Nanobody recognition of a Clostridium beijerinckii phage protein

The target is a phage protein from Clostridium beijerinckii, or possibly one domain of it.

Target sequence: MGTKMTIFFRKSTGDLADIIQGEQTMDMYGELKTDYELIYSFVVVDFDEYVMKNSRLFCIVDGKVKLKDVDELKKYM

The binder is a nanobody of 126 residues.

Starting sequence: EVQLLESGGGLVQAGDSLRLSCAASGRTPSILASGWFRQAPGKEREFVAAIFWYSGTTYYADSVKGRFTISRDNAKNTVYLQMNSLKPEDTAIYYCAAREPLSIAAVYEAEAYDYWGQGTQVTVSS

Backbone model:
Amino acid sequence: MGTKMTIFFRKSTGDLADIIQGEQTMDMYGELKTDYELIYSFVVVDFDEYVMKNSRLFCIVDGKVKLKDVDELKKYM
Amino acid sequence: EVQLLESGGGLVQAGDSLRLSCAASGRTPSILASGWFRQAPGKEREFVAAIFWYSGTTYYADSVKGRFTISRDNAKNTVYLQMNSLKPEDTAIYYCAAREPLSIAAVYEAEAYDYWGQGTQVTVSS
């Protein structure tokens, strides 16, 4: 297991799409890359097991991992 | 739909090698990663190895690092697990698994995988 993880997210909302341990790029999606680049992006961050296991609670804002706001979190209670 | 078929299992002696194969068929372009899991009698299923089809990035459980190698032949839609220096503790049913993109789960978690083979038995005698 590496010390990094890659978080793929929807650009328009920050919603998480894939979380992969290690460093990845959009090349991971192979022939889907061209279509996916229109919608998704990624950030590489330090590995955080809590974020990986609780990903539904998090989103990406300005390239950073953030907790979803209170109203969004209520959907998961 | 994706179908996975494992082969190459068998009975061997400690120290021997085996090569497992996992042939994928159906809608294989949707596969992001493939992995191997194993389950010994009376134990929980455990992660063995995974490979991402396009990046080639590989992951191994600590118990098999240095002894097992996962690889993929893109032309044949087949994933291999080369198992060297086999030990009696490696005895298990080995399952091939594959996952689609846009799923939030760790590569070592069985829940990350959408398709599973029926398994192939590997038995290592002392």
């Amino acid at each position: 297991m590496g010390t990094k993880m890659t978080i793929f997210f929807r650009k328009s909302t920050g919603d998480l799409a894939d979380i992969i341990q290690g460093e990845q790029t959009m090349d991971m999606y192979g022939e889907l890359k061209t279509d996916y680049e229109l919608i998704y992006s990624f950030v590489v961050v330090d590995f955080d097991e809590y974020v990986m296991k609780n990903s539904r609670l998090f989103c990406i804002v300005d390239g950073k991992v953030k907790l979803k706001d209170v109203d969004e979190l209520k959907k998961y209670m | 739909e994706v179908q996975l078929l494992e082969s190459g299992g068998g009975l061997v002696q400690a120290g021997d090698s085996l090569r497992l194969s996992c042939a994928a068929s159906g809608r294989t372009p949707s596969i992001l990663a493939s992995g191997w899991f194993r389950q010994a009698p009376g134990k929980e299923r455990e992660f063995v190895a995974a490979i991402f089809w396009y990046s080639g990035t590989t992951y191994y459980a600590d118990s098999v690092k240095g002894r097992f190698t996962i690889s993929r032949d893109n032309a044949k839609n087949t994933v291999y697990l080369q198992m060297n220096s086999l030990k009696p503790e490696d005895t298990a049913i080995y399952y091939c698994a594959a996952r689609e993109p846009l799923s939030i789960a760790a590569v070592y978690e069985a829940e990350a995988y959408d398709y599973w083979g029926q398994g192939t038995q590997v038995t290592v005698s002392s």

The site on the target combines a strand running from Ala17 to Gln21 with helices bearing Met28, Tyr29, Tyr36 and Met52. It offers backbone hydrogen bonds, nonpolar surface and the negative charge of Asp18. Residues are numbered sequentially along each chain, not by an antibody scheme.

Every structure and binding outcome here is computed, and none has been measured. Each candidate is made from the working design, the best so far, and compared with it.

1. The first candidate has leucine in place of Tyr59, tryptophan in place of Pro101 and leucine in place of Ala105. Tyr59 packs and hydrogen-bonds at target Gln21, Pro101 rests against target Tyr29, Leu32 and Tyr36, and Ala105 has no steady partner. The predicted outcome is a loss. No reliable pose emerges; tryptophan may be too large for the proline's niche.

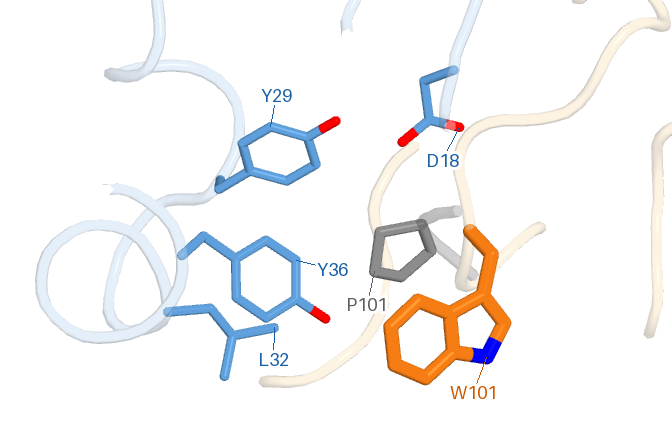
Tryptophan in place of Pro101, overlaid on the earlier pose by target Tyr29, Leu32 and Tyr36, with the old side chain gray, the new orange and target residues blue. The close-ups each come from a single predicted structure, whose polar contacts are dashed; the description keeps to bonds found in a majority of the models.

2. Aspartate goes in place of Ser103, whose backbone bonds to target Ala17 and Asp18, and serine in place of Ala106, which touches target Met52. With these mutations, predicted binding goes down. The pose is uncertain. An acid beside Asp18 and a hydroxyl against methionine are both plausible liabilities.

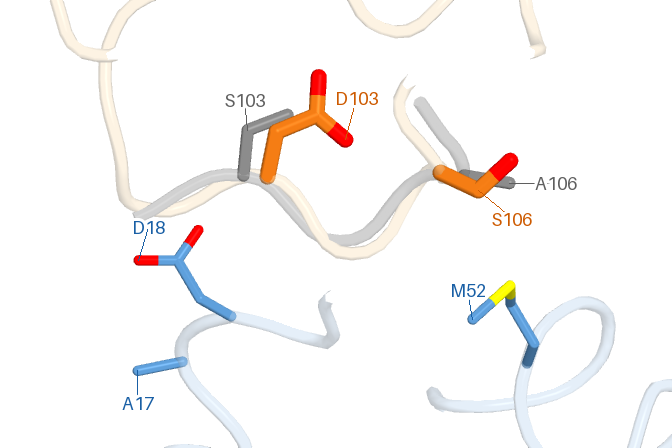
Aspartate at 103 and serine at 106, overlaid on the earlier pose by target Ala17, Asp18 and Met52.

3. This candidate has glutamate in place of Tyr54, arginine in place of Tyr59 and tryptophan in place of Tyr108. Tyr54 covers target Met28, Tyr29 and Gly30, Tyr59 holds target Gln21, and Tyr108 grazes target Met52. Binding is expected to decrease. No dependable complex is modelled, perhaps because two contacting rings give way to charges.

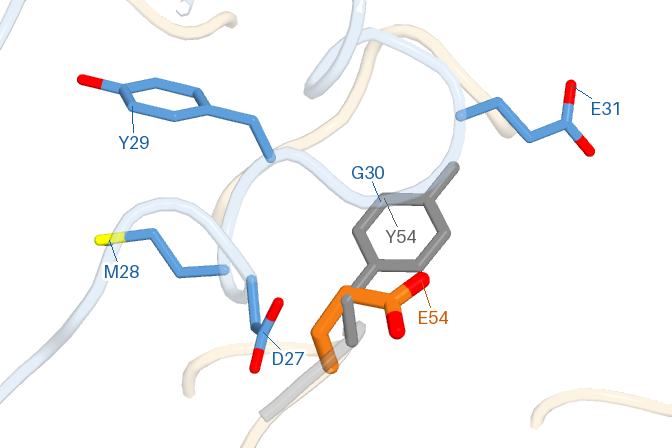
Glutamate at 54, with target residues Asp27 to Glu31.

4. Asparagine goes in place of Tyr54, on the target's Met28 patch, and glycine in place of binder Ser55, which brushes target Gln24. Predicted affinity is retained, and the working design stands. Asn54 packs on Met28 and bonds to its backbone, possibly offsetting the lost ring, while Gly55 has no steady contact.

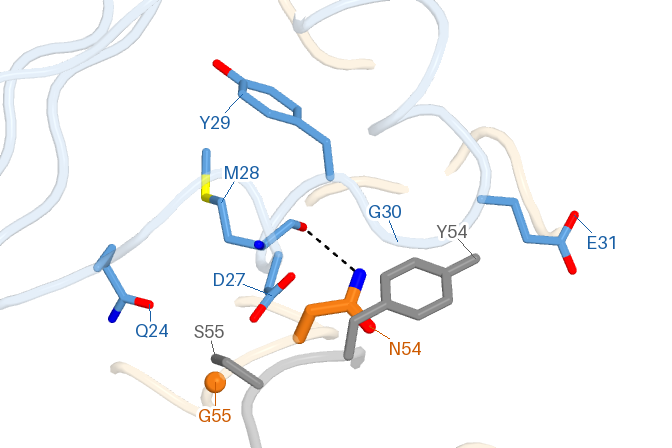
Asparagine at 54 and glycine at 55, with target Gln24 and Asp27 to Glu31.

5. Tyrosine goes in place of Phe52, which lies on target Ile20 and Met28, and arginine in place of Tyr108, at the edge of target Met52. The candidate is predicted to be on par and is not kept. Tyr52 preserves both contacts, and Arg108 gives up only a marginal one.

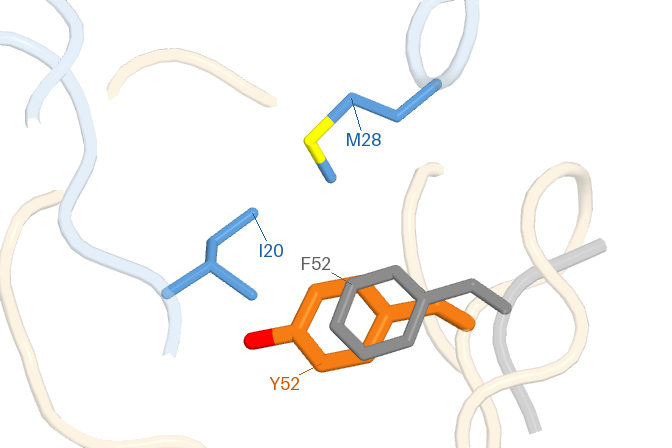
Tyrosine at 52, with target Ile20 and Met28.

6. The mutations are leucine in place of Phe52, over target Ile20 and Met28, and arginine in place of Leu102, which packs on target Tyr36 and Tyr40 and bonds through its backbone to Asp18. The computed outcome is a wash, so neither is kept. Leu52 adds target Gln24 to its contacts; Arg102 trades Tyr36 for a hydrogen bond to Tyr40. Binder Glu109 pairs with target Lys53 but nears target Glu49, so gains and costs may cancel.

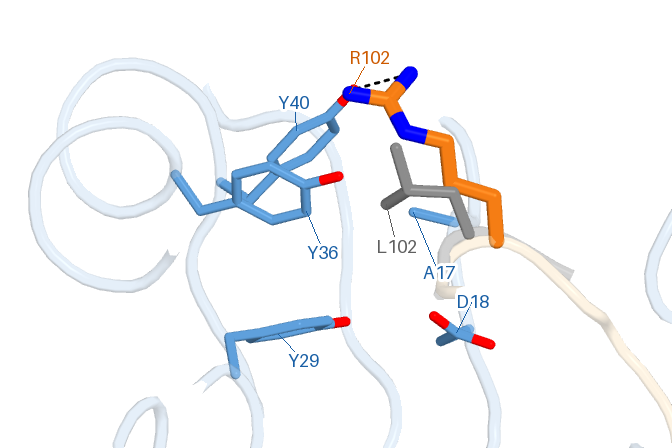
Arginine at 102, with target Asp18, Tyr36 and Tyr40.

7. Aspartate goes in place of Tyr54, which spans target Met28 to Gly30, and leucine in place of binder Ser55, beside target Gln24. Predicted binding falls. The candidate finds no convincing pose, and the target's nearby Asp27 and Glu31 may repel the new acid.

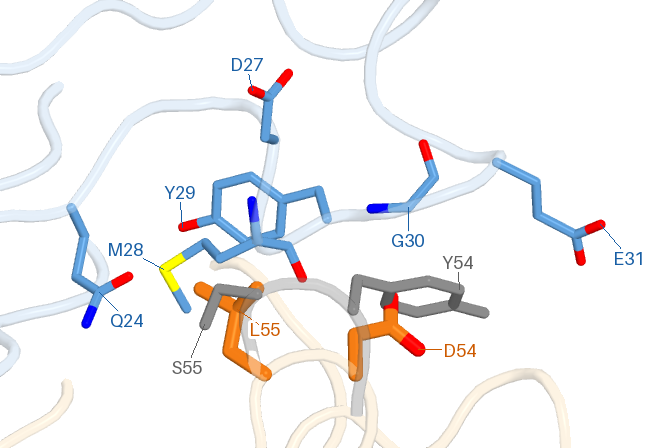
Aspartate at 54 and leucine at 55, with target Gln24 and Asp27 to Glu31.

8. Lysine goes in place of Tyr54, on the same patch, and asparagine in place of Tyr108, which barely reaches target Met52. Binding is expected to decrease, with no trustworthy pose. Either charge at 54 has now accompanied a loss, suggesting a preference for neutral side chains, though always alongside other mutations.

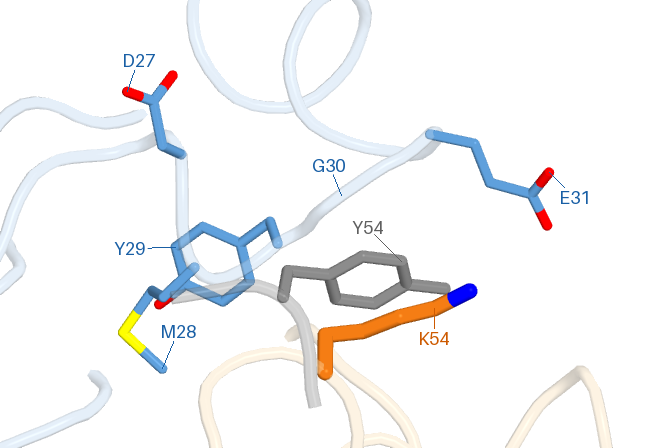
Lysine at 54, with target Asp27 to Glu31.

9. Phenylalanine goes in place of Pro101, nestled among target Tyr29, Leu32 and Tyr36, and arginine in place of Ser103, which bonds to the target strand. Predicted affinity is diminished. The pose is unresolved, but larger residues may crowd this closely fitted part of CDR3.

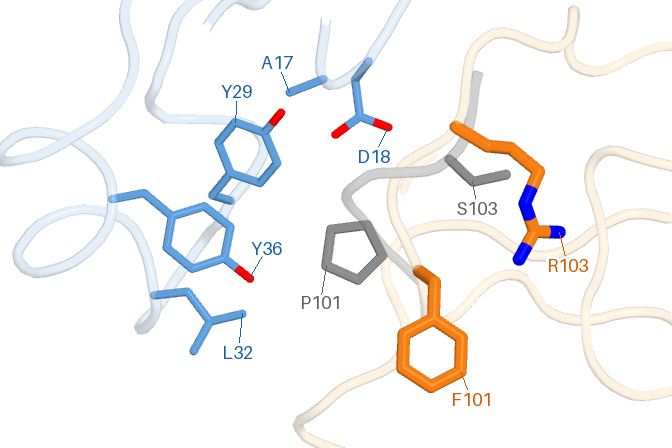
Phenylalanine at 101 and arginine at 103, overlaid on the earlier pose by target Ala17, Asp18, Tyr29, Leu32 and Tyr36.

10. Proline goes in place of Ala106, against target Met52, and asparagine in place of Val107, which has no steady contact. The candidate is predicted to bind far more tightly and becomes the working design. Pro106 keeps Met52, binder Tyr108 now packs there too, and Asn107 remains free. Proline may stiffen the loop in its bound shape, though the two mutations are not separated.

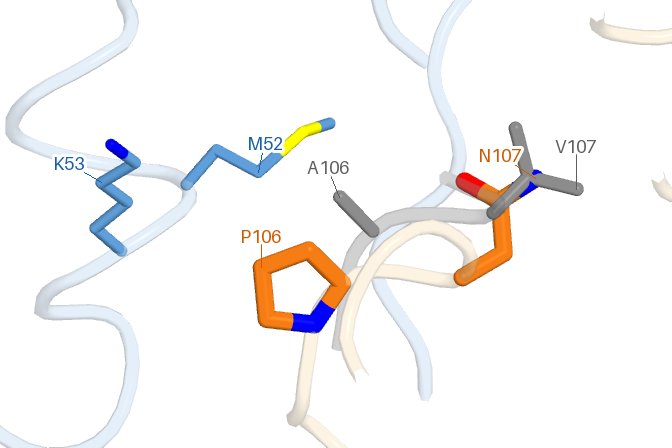
Proline at 106 and asparagine at 107, with target Met52 and Lys53.

11. Tyrosine goes in place of Phe52, on target Ile20 and Met28, and phenylalanine in place of Tyr54, on target Met28 to Gly30. The predicted outcome is a gain, and both are carried forward. Each ring keeps its partners, binder Tyr59 gains target Ile20, and binder Ser55 loses a hydrogen bond to target Gln24. The contacts do not clearly explain the improvement.

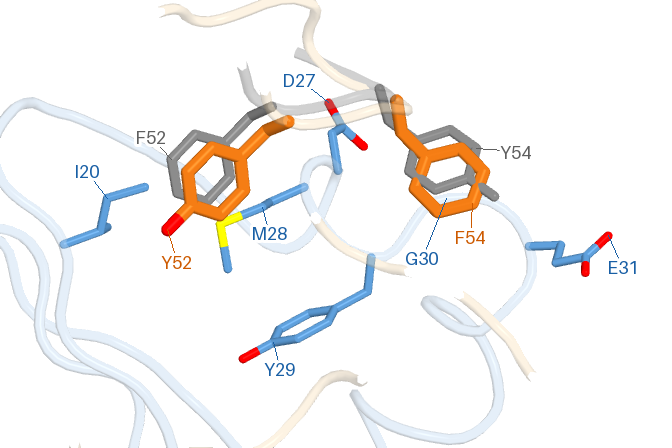
Tyrosine at 52 and phenylalanine at 54, with target Ile20 and Asp27 to Glu31.

12. Tyrosine returns in place of Phe54, over target Met28 to Gly30, with aspartate in place of binder Ser55, near target Gln24. Predicted binding goes down. Tyr54 loses Met28, and Asp55 only skims Gln24, adding a charge with no evident partner.

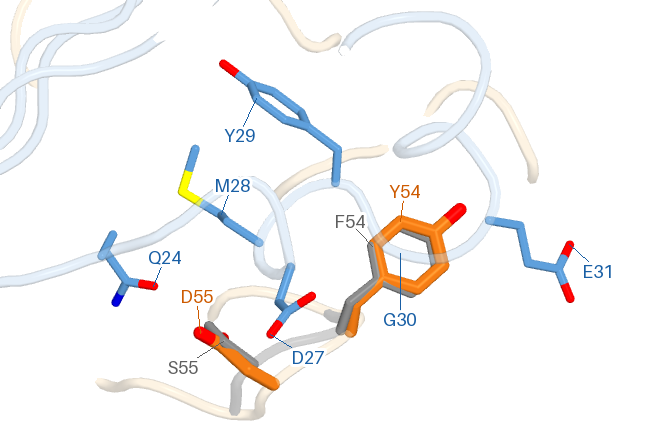
Tyrosine at 54 and aspartate at 55, with target Gln24 and Asp27 to Glu31.

13. Asparagine goes in place of Leu102, which packs on target Tyr36 and Tyr40, and tryptophan in place of Ile104, which touches target Leu16, Ala17, Ser55 and Arg56. Binding is expected to decrease sharply. Asn102 retains only its backbone bond to Asp18, while Trp104 spreads along the target strand. The pose shifts and binder Ser103 loses its backbone bond to Ala17, suggesting that the large ring displaces the loop.

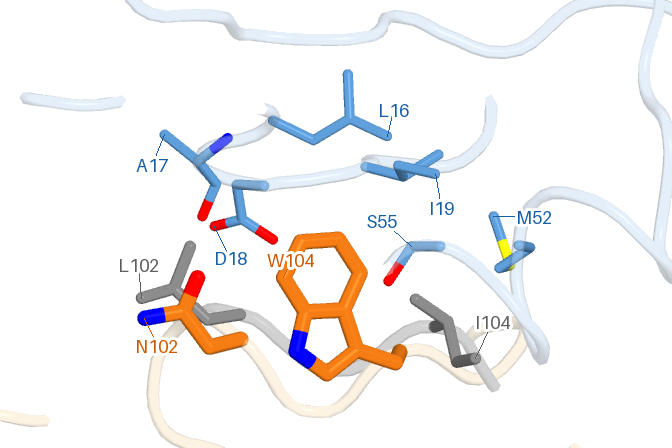
Tryptophan at 104 and asparagine at 102, with the old binder overlaid on the new pose, by target Leu16 to Ile19, Met52 and Ser55.

14. Tyrosine goes in place of Phe54, on target Met28 to Gly30, and proline in place of Ala110, which has no steady contact. Predicted affinity is retained, and the working design stays. Pro110 remains free and Tyr54 again loses Met28, which points to Asp55 as the likelier cause of the loss in candidate 12.

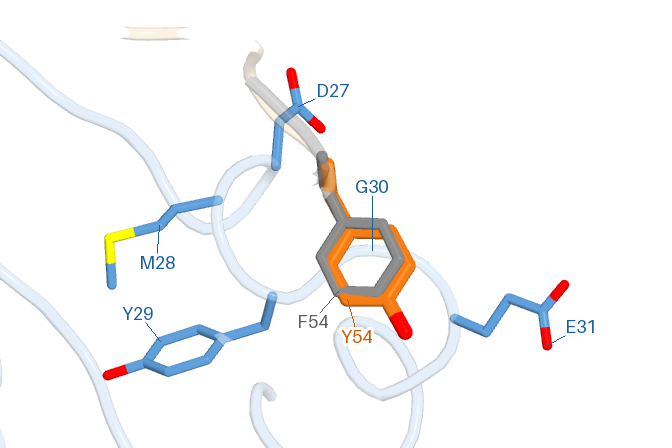
Tyrosine at 54, with target Asp27 to Glu31.

15. This candidate has glycine in place of both Leu102 and Ile104, and leucine in place of Ala105. Leu102 packs on target Tyr36 and Tyr40, Ile104 lies between the target strand and the Ser55 helix, and Ala105 has no steady partner. It is predicted to bind more tightly and becomes the working design. Both glycines bond backbone to backbone with target Ala17. Target Arg56 gains packing from Leu105 and a salt bridge from Glu109, and Pro106 reaches target Ile19. Shedding side chains may let the loop settle against the strand, outweighing lost contacts that include Ser103's bond to Asp18.

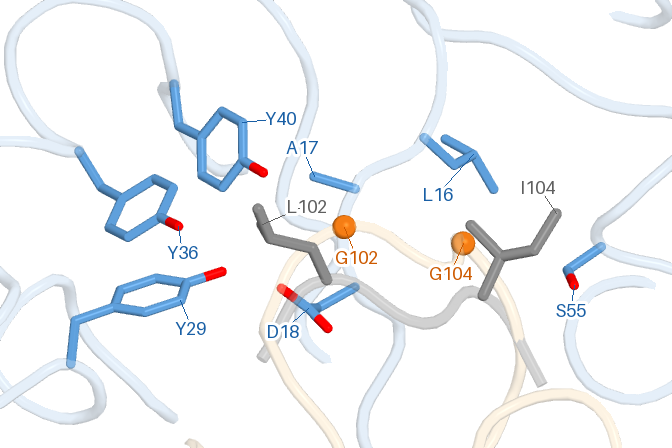
Glycine at 102 and 104, with target Leu16 to Asp18, Tyr36, Tyr40 and Ser55.

16. Serine goes in place of Gly102 and phenylalanine in place of Gly104, both bonded to the backbone of target Ala17. The predicted outcome is a large loss. Phe104 reaches target Phe8, Tyr29, Tyr36 and Tyr40, but the pose shifts and positions 102 to 104 all lose their Ala17 bonds. Aromatic packing apparently cannot replace that pairing.

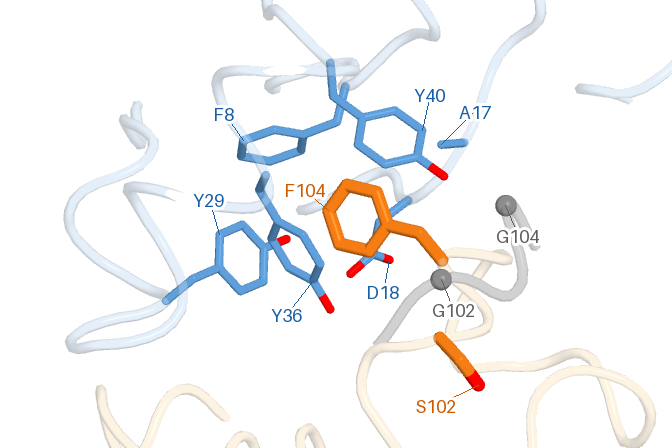
Phenylalanine at 104 and serine at 102, with the old binder overlaid on the new pose, by target Phe8, Ala17, Tyr29, Tyr36 and Tyr40.

17. Leucine goes in place of Phe54, now spanning target Tyr29 to Leu32, and aspartate in place of Leu105, which rests on target Arg56. Predicted binding drops steeply. Asp105 forms a salt bridge with Arg56, but Leu54 touches only target Met28. Binder Tyr59 loses its packing on Ile20 and Gln21, and Gly102 its Ala17 bond, probably more than one ion pair can repay.

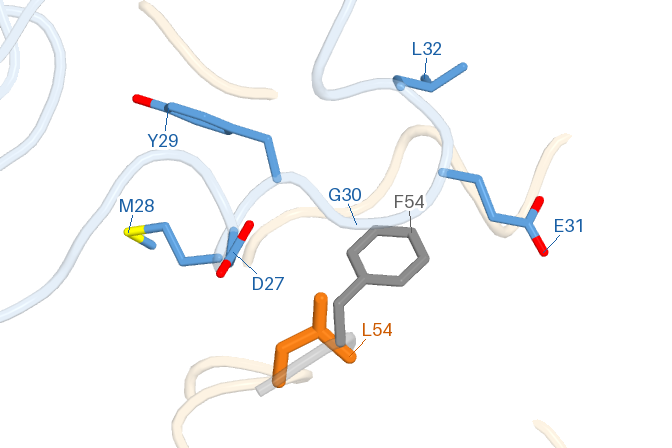
Leucine at 54, with target Asp27 to Leu32.

18. Methionine goes in place of Ser34, which has no steady target contact, and lysine in place of Arg99, which forms a salt bridge with target Asp18. Binding is expected to increase, and both mutations are adopted. Lys99 keeps the bridge and Met34 gains no target partner, so the contacts leave the gain unexplained.

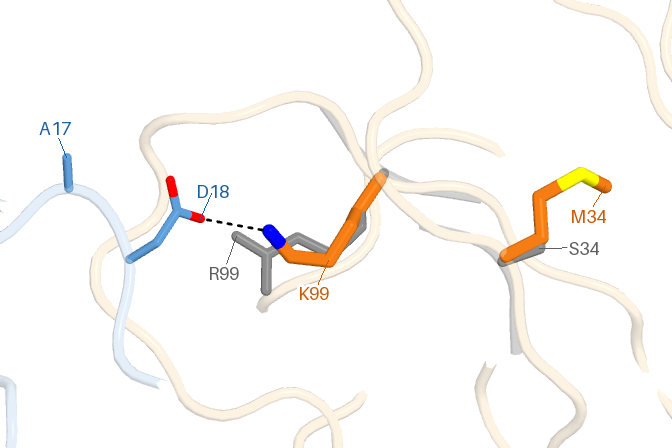
Lysine at 99 and methionine at 34, with target Ala17 and Asp18.

19. Aspartate goes in place of both Gly102 and Ser103, which pair with the backbone of target Ala17. Predicted affinity is greatly diminished. Asp102 keeps its Ala17 bond but not the one to Asp18, Asp103 barely meets the strand, and binder Glu109 loses target Arg56. Repulsion from Asp18 is a likely cause.

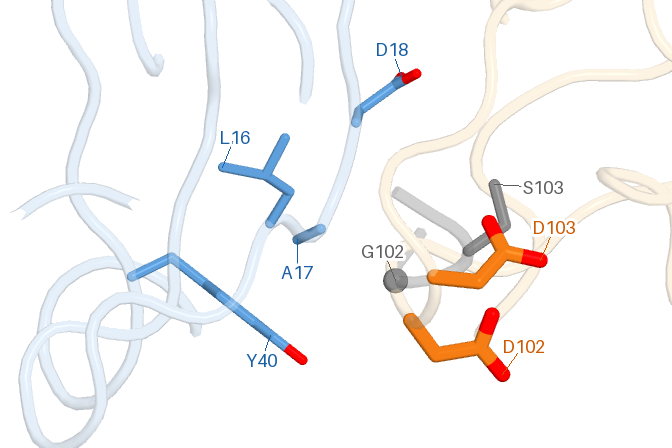
Aspartate at 102 and 103, with target Leu16 to Asp18 and Tyr40.

The best design is candidate 18, which accumulates the mutations of candidates 10, 11, 15 and 18. Its interface is modelled with confidence, and it is predicted to bind far better than the start.

Final sequence: EVQLLESGGGLVQAGDSLRLSCAASGRTPSILAMGWFRQAPGKEREFVAAIYWFSGTTYYADSVKGRFTISRDNAKNTVYLQMNSLKPEDTAIYYCAAKEPGSGLPNYEAEAYDYWGQGTQVTVSS

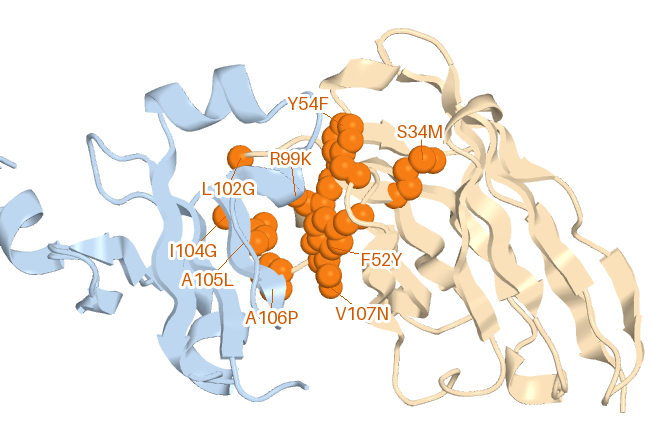
The final complex, with the target pale blue, the binder pale orange and side chains that differ from the start as orange spheres.

The predictions favor a CDR3 that lays its backbone against target Ala17, using glycine, serine and glycine at 102 to 104, with a positive residue at 99 to meet target Asp18. Compact prolines flank this segment: Pro101 against target Tyr29, Leu32 and Tyr36, and Pro106 against target Ile19 and Met52. Binder Tyr108 also covers Met52, while Leu105 and Glu109 share target Arg56.

Elsewhere they favor neutral, largely nonpolar contacts: binder Leu32 on target Met28 and Tyr29, Tyr52 on Ile20 and Met28, an aromatic ring at 54 over Tyr29 and Gly30, and Tyr59 on Ile20 and Gln21. They disfavor large rings at 101 or 104, acids near Asp18 or at binder position 55, and either charge at 54. Because the mutations came in groups, each of these preferences is an inference.